The target is the molybdenum cofactor biosynthesis protein B from Bacillales (possibly a single domain of it), and the binder is an 83-residue minibinder.

Target sequence: MHHSNDVVHATIAIVTLSDTRTVAEDKSGQLIRQLIDDRHKVGSYTLIPDDPQLLTSNLLELVADPEIDVILCNGGTGMSKRDYTYATIKPLLDKELVGFGEQFRQQSYKEIGVKGLFSNAIAGTINETALFALPGSSNAVKLGMETFILPMLPHLLGELRK
Starting binder sequence: MFDRDEFYDLAAEAVREAVEAREAGLSEEEALDRAYEEGRDDDERFRRNEDRLRRVAPVLFRLVTDGDIDPDEFARELRERFR

This is the structural model for those sequences.
């Protein structure tokens, strides 16, 4: 893998959390795959219900896999009782990219007004693996991937591999 | 070929041993290092899975010591939910 901040090729695991979406209905997971297709590789795709034990188990297996560089989660980040993703991921992180969620919410506010304040997002690392979680809507995935995640990956992965 | 059952048994064993060492007064880092050295010396299963174990054991150890999960329950859940 090239270590330049300008070029990186990552193997990415996609995790969709939804009680209701099927694989065919997972437009946000499909959009993530489309957005990374030419530059990176999808190493796995998993669709699980909004369940903190399932999420934790899936994340730990992915962190154990030396072939996975990045884990991209979408869904389960809202304010309902079934929204476990943020609370499940936060204690798992070795290092949090503090401010990622604040910047995400700031851009979301510019696009959709006060509803953007409900857009929980988190980023960080576990060991040598980068982890991101976004809201499950296609608009949130597009914002998160295009504005923040894809542009920062060369630098972030370069730092993890020092 | 990667053997999930073997890996999850090893992960549970290593974390359990590290938790015991932590309770005996070792730091987290010392406890994990001791578990790794014991596994490497005497267990070919460990040598086959060492890279994966080193990547996951610290986070699993933290989850167990914080009271979030039981290491034996973790290993059983992973075997049943992942194929």
């Amino acid at each position: 893998m090239h270590h330049s901040n300008d070029v990186v090729h990552a193997t990415i695991a996609i995790v969709t959390l939804s009680d209701t979406r099927t694989v065919a209905e997972d437009k946000s997971g499909q959009l993530i795959r489309q957005l990374i297709d030419d530059r990176h590789k999808v190493g796995s795709y998993t669709l699980i219900p909004d369940d903190p034990q399932l999420l934790t188990s899936n994340l730990l297996e992915l962190v154990a896999d030396p072939e996975i560089d990045v884990i991209l989660c979408n869904g389960g980040t809202g304010m309902s009782k079934r929204d476990y993703t943020y609370a499940t991921i936060k204690p798992l992180l070795d290092k949090e990219l503090v401010g990622f969620g604040e910047q995400f919410r700031q851009q979301s506010y510019k696009e959709i007004g006060v509803k953007g304040l409900f857009s929980n997002a988190i980023a960080g690392t576990i060991n040598e693996t980068a982890l991101f979680a976004l809201p499950g809507s296609s608009n949130a995935v597009k914002l998160g991937m295009e504005t923040f995640i894809l542009p920062m990956l060369p630098h972030l992965l370069g730092e993890l591999r020092k | 070929m990667f053997d999930r059952d073997e890996f999850y048994d090893l992960a549970a064993e290593a974390v359990r041993e590290a938790v015991e060492a932590r309770e005996a007064g070792l730091s987290e880092e010392e406890a994990l290092d001791r578990a790794y050295e014991e596994g490497r010396d005497d267990d070919e299963r460990f040598r086959r899975n060492e890279d994966r174990l080193r990547r996951v054991a610290p986070v699993l150890f933290r989850l167990v010591t914080d009271g979030d999960i039981d290491p034996d329950e973790f290993a059983r859940e992973l075997r049943e939910r992942f194929r």

Everything below about structure or binding comes from computer models judging predicted complexes; none of it was measured in a lab.

The first step was Y8W, on the binder's first helix. In the starting design, Y8 made an H-bond to the target's E61. With tryptophan there, predicted affinity was higher, and the mutation was kept. W8 gave up the H-bond but lay against both L60 and E61 of the target. Elsewhere, the binder's R54 gained a backbone H-bond to N127, and the R55 side chain gained one to the backbone of D65. The likely reason is that tryptophan's larger aromatic surface covers the greasy L60 in a way tyrosine did not.

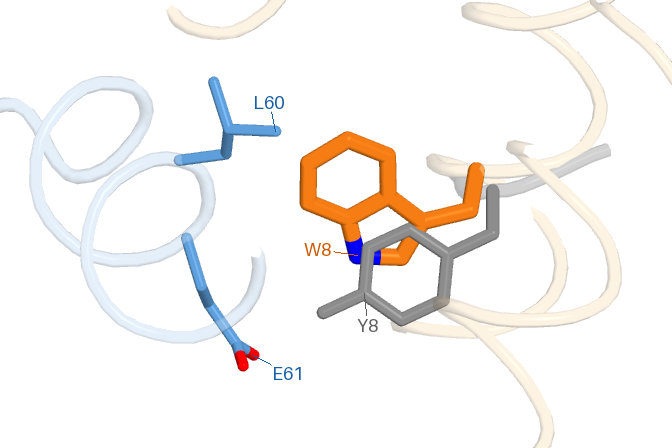
Close-up of Y8W, with the old side chain in gray, the new one in orange, and the target's L60 and E61 in blue. Each close-up shows one of several predicted models, with close polar atoms joined by dashes; some don't hold up in repeat predictions, and the text doesn't count them.

Next came R52G, on the binder's third helix. R52 had rested against A64 and P66 of the target. Predicted affinity was lower, so the running best stayed as it was. G52 only grazed A64, and the H-bonds from R54 and R55 to the N127 and D65 region were lost, although R55 and V56 now touched V63. Glycine has no side chain, which probably left this patch poorly covered.

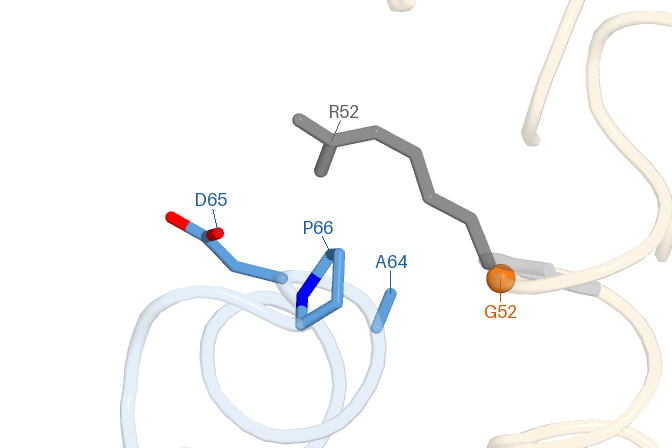
Close-up of R52G, with the target's A64, D65 and P66.

The third step, V59I, was also on helix 3, where V59 sat against L60, L92 and I126 of the target. The model put predicted affinity lower, and valine stayed. I59 kept only the L60 contact. R55 lost its H-bonds to the backbones of V63 and D65, and R54 lost the one to N127. The extra carbon of isoleucine may simply have been too much for a snug spot.

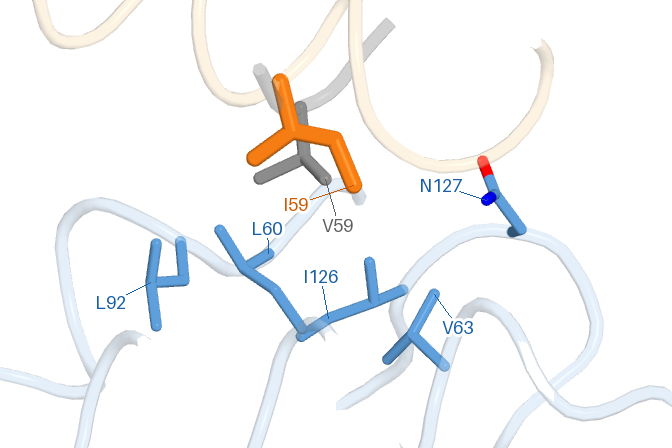
Close-up of V59I, with the target's L60, V63, L92, I126 and N127.

E77T followed, on the fourth helix. E77 did little more than graze Q53. Predicted affinity was essentially unchanged, and the mutation was not carried forward. T77 grazed S57 instead. Around it, F74 gained contact with T56, F82 with L54, and R62 an H-bond to the backbone of P91, while the R54 and R55 H-bonds to N127 and D65 went missing. A residue with so little contact probably has little to lose.

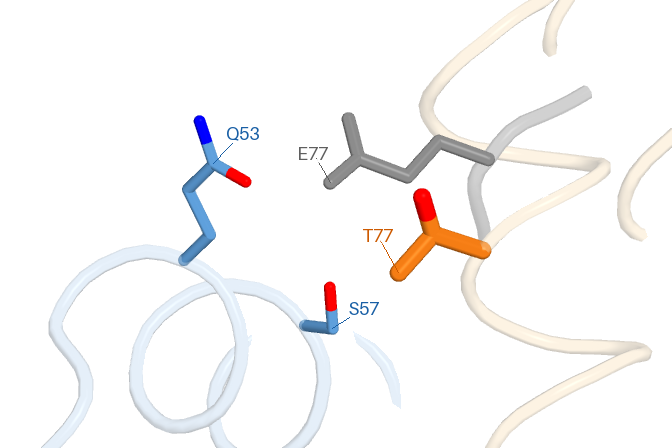
Close-up of E77T, with the target's Q53 and S57.

The next step returned to position 52 with R52I, swapping the arginine that covered A64 and P66 for a greasy, uncharged side chain. This time predicted affinity was much lower, and R52 stayed. The model could not settle on a trustworthy placement for this variant, so there are no new contacts to read and no contact-level explanation. Isoleucine does lack arginine's charge and reach, which may be part of it.

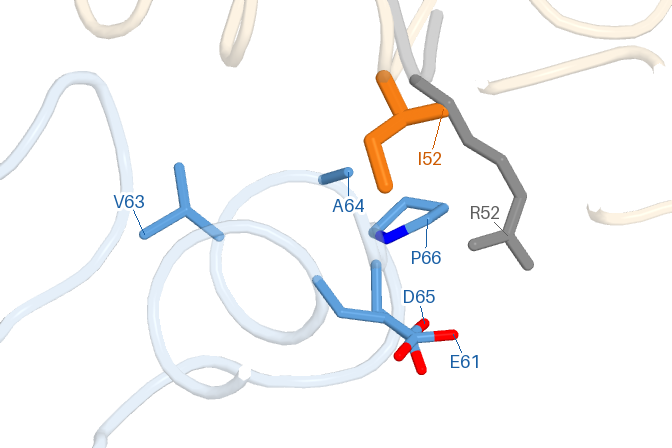
Close-up of R52I, the variant laid onto the earlier design's pose, with the target's E61, V63, A64, D65 and P66.

L78F was tried on helix 4, where L78 lay against S57. Predicted affinity came out about the same, so leucine was retained. F78 touched both S57 and E61, but R55 lost its H-bond to the backbone of D65. Both side chains are hydrophobic, and the model seemed nearly indifferent to which one sat here.

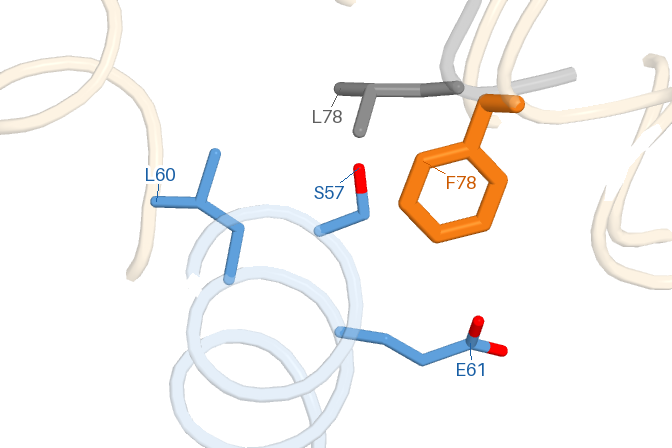
Close-up of L78F, with the target's S57, L60 and E61.

Two mutations then came together: W8Y, which put back the starting tyrosine, and V59S. W8 had covered L60 and E61, and V59 had touched L60, L92 and I126. Predicted affinity was much lower, and neither was kept. Y8 both packed against E61 and H-bonded to it, but no longer reached L60. S59 made an H-bond to the backbone of L92 in place of V59's three hydrophobic contacts. Losing greasy surface at both positions is a reasonable explanation, though this pair cannot say which loss mattered more.

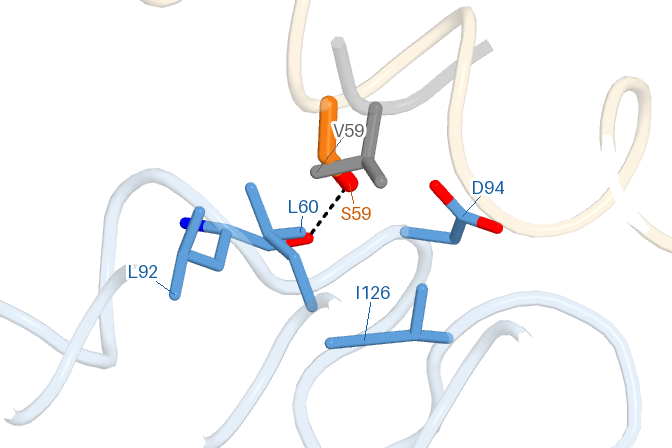
Close-up of V59S, with the target's L60, L92, D94 and I126.

Another pair, R4N with F7M, changed the first helix. R4 formed a salt bridge with E61, and F7 packed against A64. The outcome was lower predicted affinity, and the running best was unchanged. N4 still managed an H-bond to E61, but M7 only brushed A64, and the H-bonds from R54 and R55 to N127 and D65 disappeared. Asparagine carries no charge to pair with E61, which may have contributed, but the two changes were never separated.

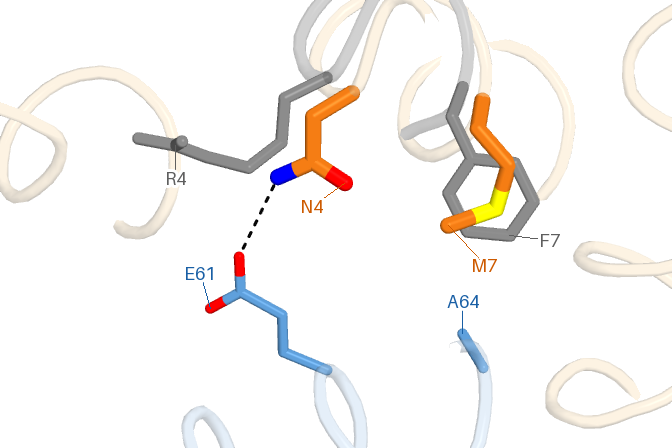
Close-up of R4N and F7M, with the target's E61 and A64.

F82N came next, near the end of helix 4. F82 had been packing against S57 and N58. Predicted affinity was higher, and N82 joined W8 in the running best. That is odd on the face of it, because N82 made no steady contact with the target at all. The only gain was W8 now touching A64. The contacts do not really explain the improvement; they show only that phenylalanine's packing here was not essential.

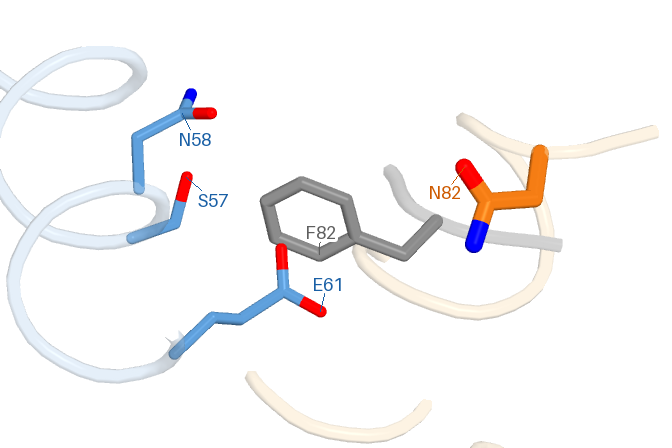
Close-up of F82N, with the target's S57, N58 and E61.

The following step was L63I, on helix 3, where L63 sat against L60 and L92. The model gave it lower predicted affinity, and leucine stayed. I63 touched the same two residues. Around it, W8 swapped its A64 contact for an H-bond to E61, L78 picked up S57 while F74 lost it, and R54 lost its H-bond to N127. Isoleucine is the same size as leucine but branched differently, so shape is the probable culprit.

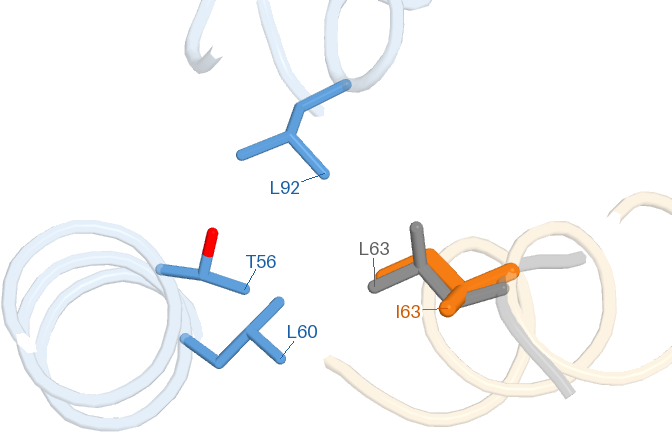
Close-up of L63I, with the target's T56, L60 and L92.

W8Y was then tested alone on the running best, where W8 covered L60, E61 and A64. Predicted affinity dropped a great deal, so tryptophan stayed. Y8 kept only its contact with E61, and R54 lost its H-bond to N127. This fits the inference from the first step: the wider aromatic surface over L60 appears to be what tyrosine cannot supply.

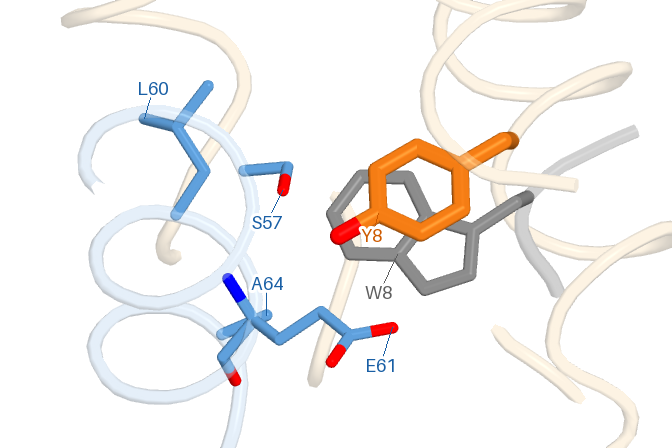
Close-up of W8Y, with the target's S57, L60, E61 and A64.

V59I was also repeated, now in the background carrying N82. V59 was touching L60 and I126. Predicted affinity was again lower, this time by a large margin, and valine held its place. I59 touched the same two residues, so the direct contacts show no loss. The changes were elsewhere: W8 came off A64, R54 lost its H-bond to N127, and R62 lost its H-bond to the backbone of L92. A slightly oversized side chain nudging its surroundings would fit both attempts.

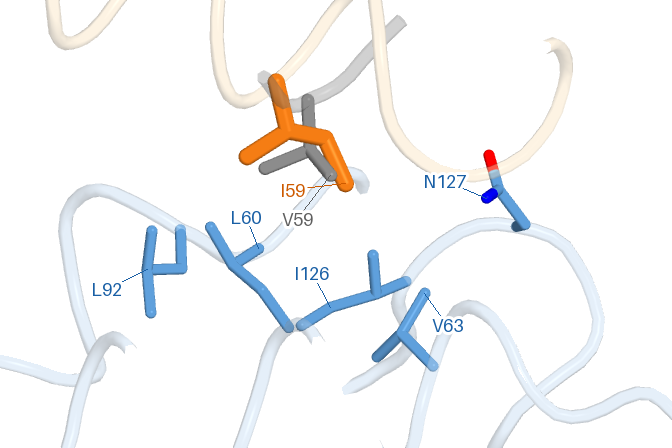
Close-up of V59I in the newer background, with the target's L60, V63, L92, I126 and N127.

Position 78 came up again with L78V. L78 was packing against E61 in this background. There was no real change in predicted affinity, and the mutation was not adopted. V78 still packed against E61. The binder's own L60 gained contact with the target's L60, while W8 lost A64 and the binder's L63 lost the target's L60. As with phenylalanine, another hydrophobic side chain seemed to do roughly the same job.

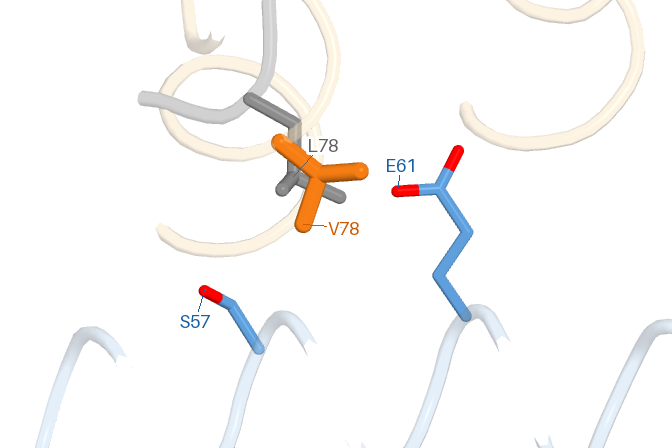
Close-up of L78V, with the target's S57 and E61.

The next step paired R62V, on helix 3, with I69L, in a loop. R62 made a salt bridge with D94 and an H-bond to the backbone of L92, while I69 only grazed T56 and L60. Predicted affinity was about the same, and the running best stood. V62 had no steady contact, and L69 merely grazed L60. Water competes for salt bridges near a protein's surface, so R62's may be worth less than it looks. It is also possible that one mutation masked the other.

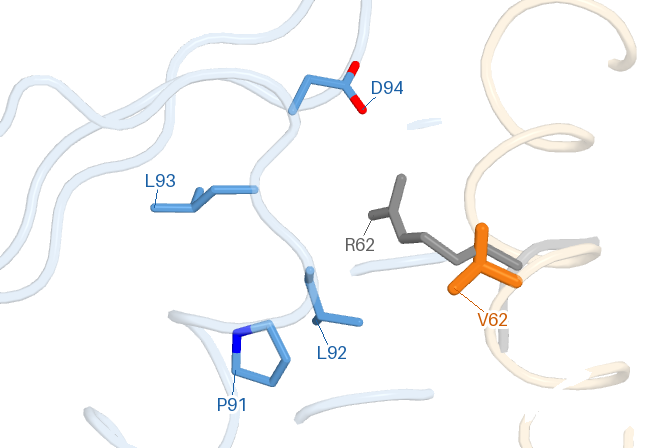
Close-up of R62V, with the target's P91, L92, L93 and D94.

D51L and N82L were made together, on helices 3 and 4. D51 barely met P66, and N82 touched nothing steadily. Predicted affinity was higher, and both leucines were carried forward. L51 packed against P66, and L82 against S57, N58 and E61. F2 also reached E61, W8 gained an H-bond to E61, and R52 touched D65, at the cost of W8's contact with A64 and F74's with S57. Added hydrophobic contact is the likely reason, but the credit cannot be divided between the two leucines.

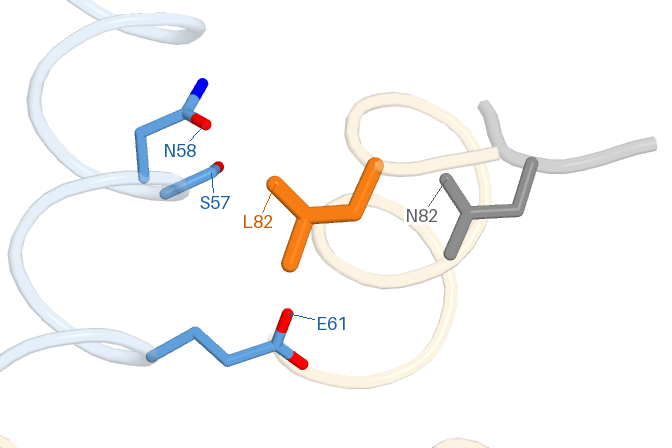
Close-up of N82L, the old binder laid onto the new pose, with the target's S57, N58 and E61.

R81A, on helix 4, removed a long side chain that H-bonded to Q53 and packed against Q53, L54 and S57. Predicted affinity was much lower, and arginine stayed. A81 kept only the L54 contact. Alanine is too short and nonpolar to replace either the H-bond or most of the packing.

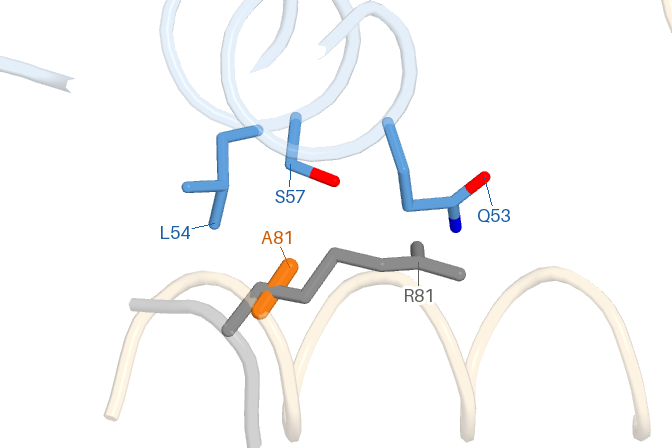
Close-up of R81A, with the target's Q53, L54 and S57.

R55E, on helix 3, altered the binder's most connected residue. R55 had a salt bridge with E128, side-chain H-bonds to T129 and to the backbones of V63, D65 and I68, and packing against A64, D65 and P66. Its own backbone also H-bonded to N127. Predicted affinity was much lower, so the mutation was dropped. The binder shifted on the target, and E55 kept only A64 and N127. F7, L51 and R52 lost contacts as well. Putting a negative charge near D65 and E128 probably caused repulsion where there had been attraction.

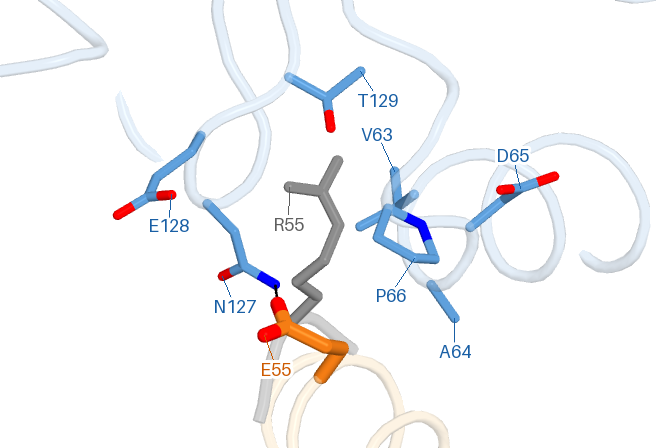
Close-up of R55E, with the target's V63, A64, D65, P66, N127, E128 and T129.

Position 77 was revisited with E77R. E77 had no steady contact with the target in this background. Even so, predicted affinity was much lower, and glutamate stayed. R77 touched nothing steadily either. F2 lost E61, V59 lost L92, and R54 lost its H-bond to N127. The charge reversal may have had an indirect effect, but the contacts do not show how.

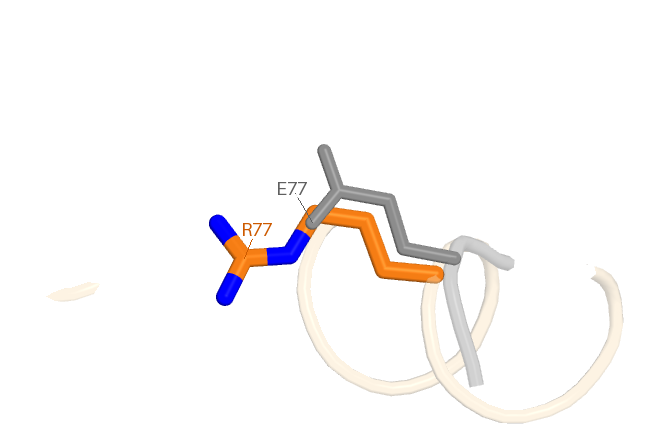
Close-up of E77R, with no target residue close enough to be drawn.

The best design overall was therefore the one that gained D51L and N82L. It differs from the start by Y8W, D51L and F82L, and its predicted affinity is much higher than the starting design's.

Final binder sequence: MFDRDEFWDLAAEAVREAVEAREAGLSEEEALDRAYEEGRDDDERFRRNELRLRRVAPVLFRLVTDGDIDPDEFARELRERLR

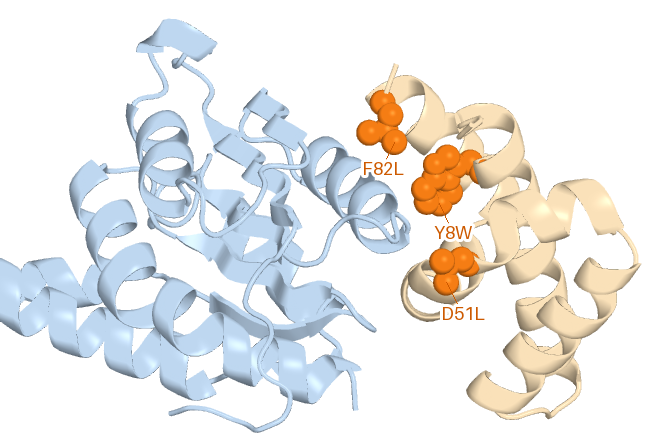
The whole final complex, with the target in pale blue, the binder in pale orange, and the side chains that differ from the start as orange spheres.

Taken together, the predictions favor a binder with a greasy center and arginines around it. Over the target's L60, L92 and I126, they favor tryptophan at 8, valine at 59 and leucine at 63; tyrosine at 8 and isoleucine at 59 or 63 all scored lower, so shape seems to matter as well as greasiness. Near the acidic D65 and E128, arginine at 55 looks central, and a negative charge there is best avoided. Arginine is also favored at 52, over A64, D65 and P66, and at 81, beside Q53. R4 and F7 look worth keeping, though they were only tested together.

Other positions are more forgiving. Position 78 accepted leucine, phenylalanine or valine, and R62 may be replaceable, with the caveat that it changed alongside I69. At 82, asparagine was favored over phenylalanine, and leucine did well alongside L51, but neither leucine was tested alone. Position 77 tolerated threonine in an earlier background but not arginine in the later one, a reminder that a residue can matter without touching the target.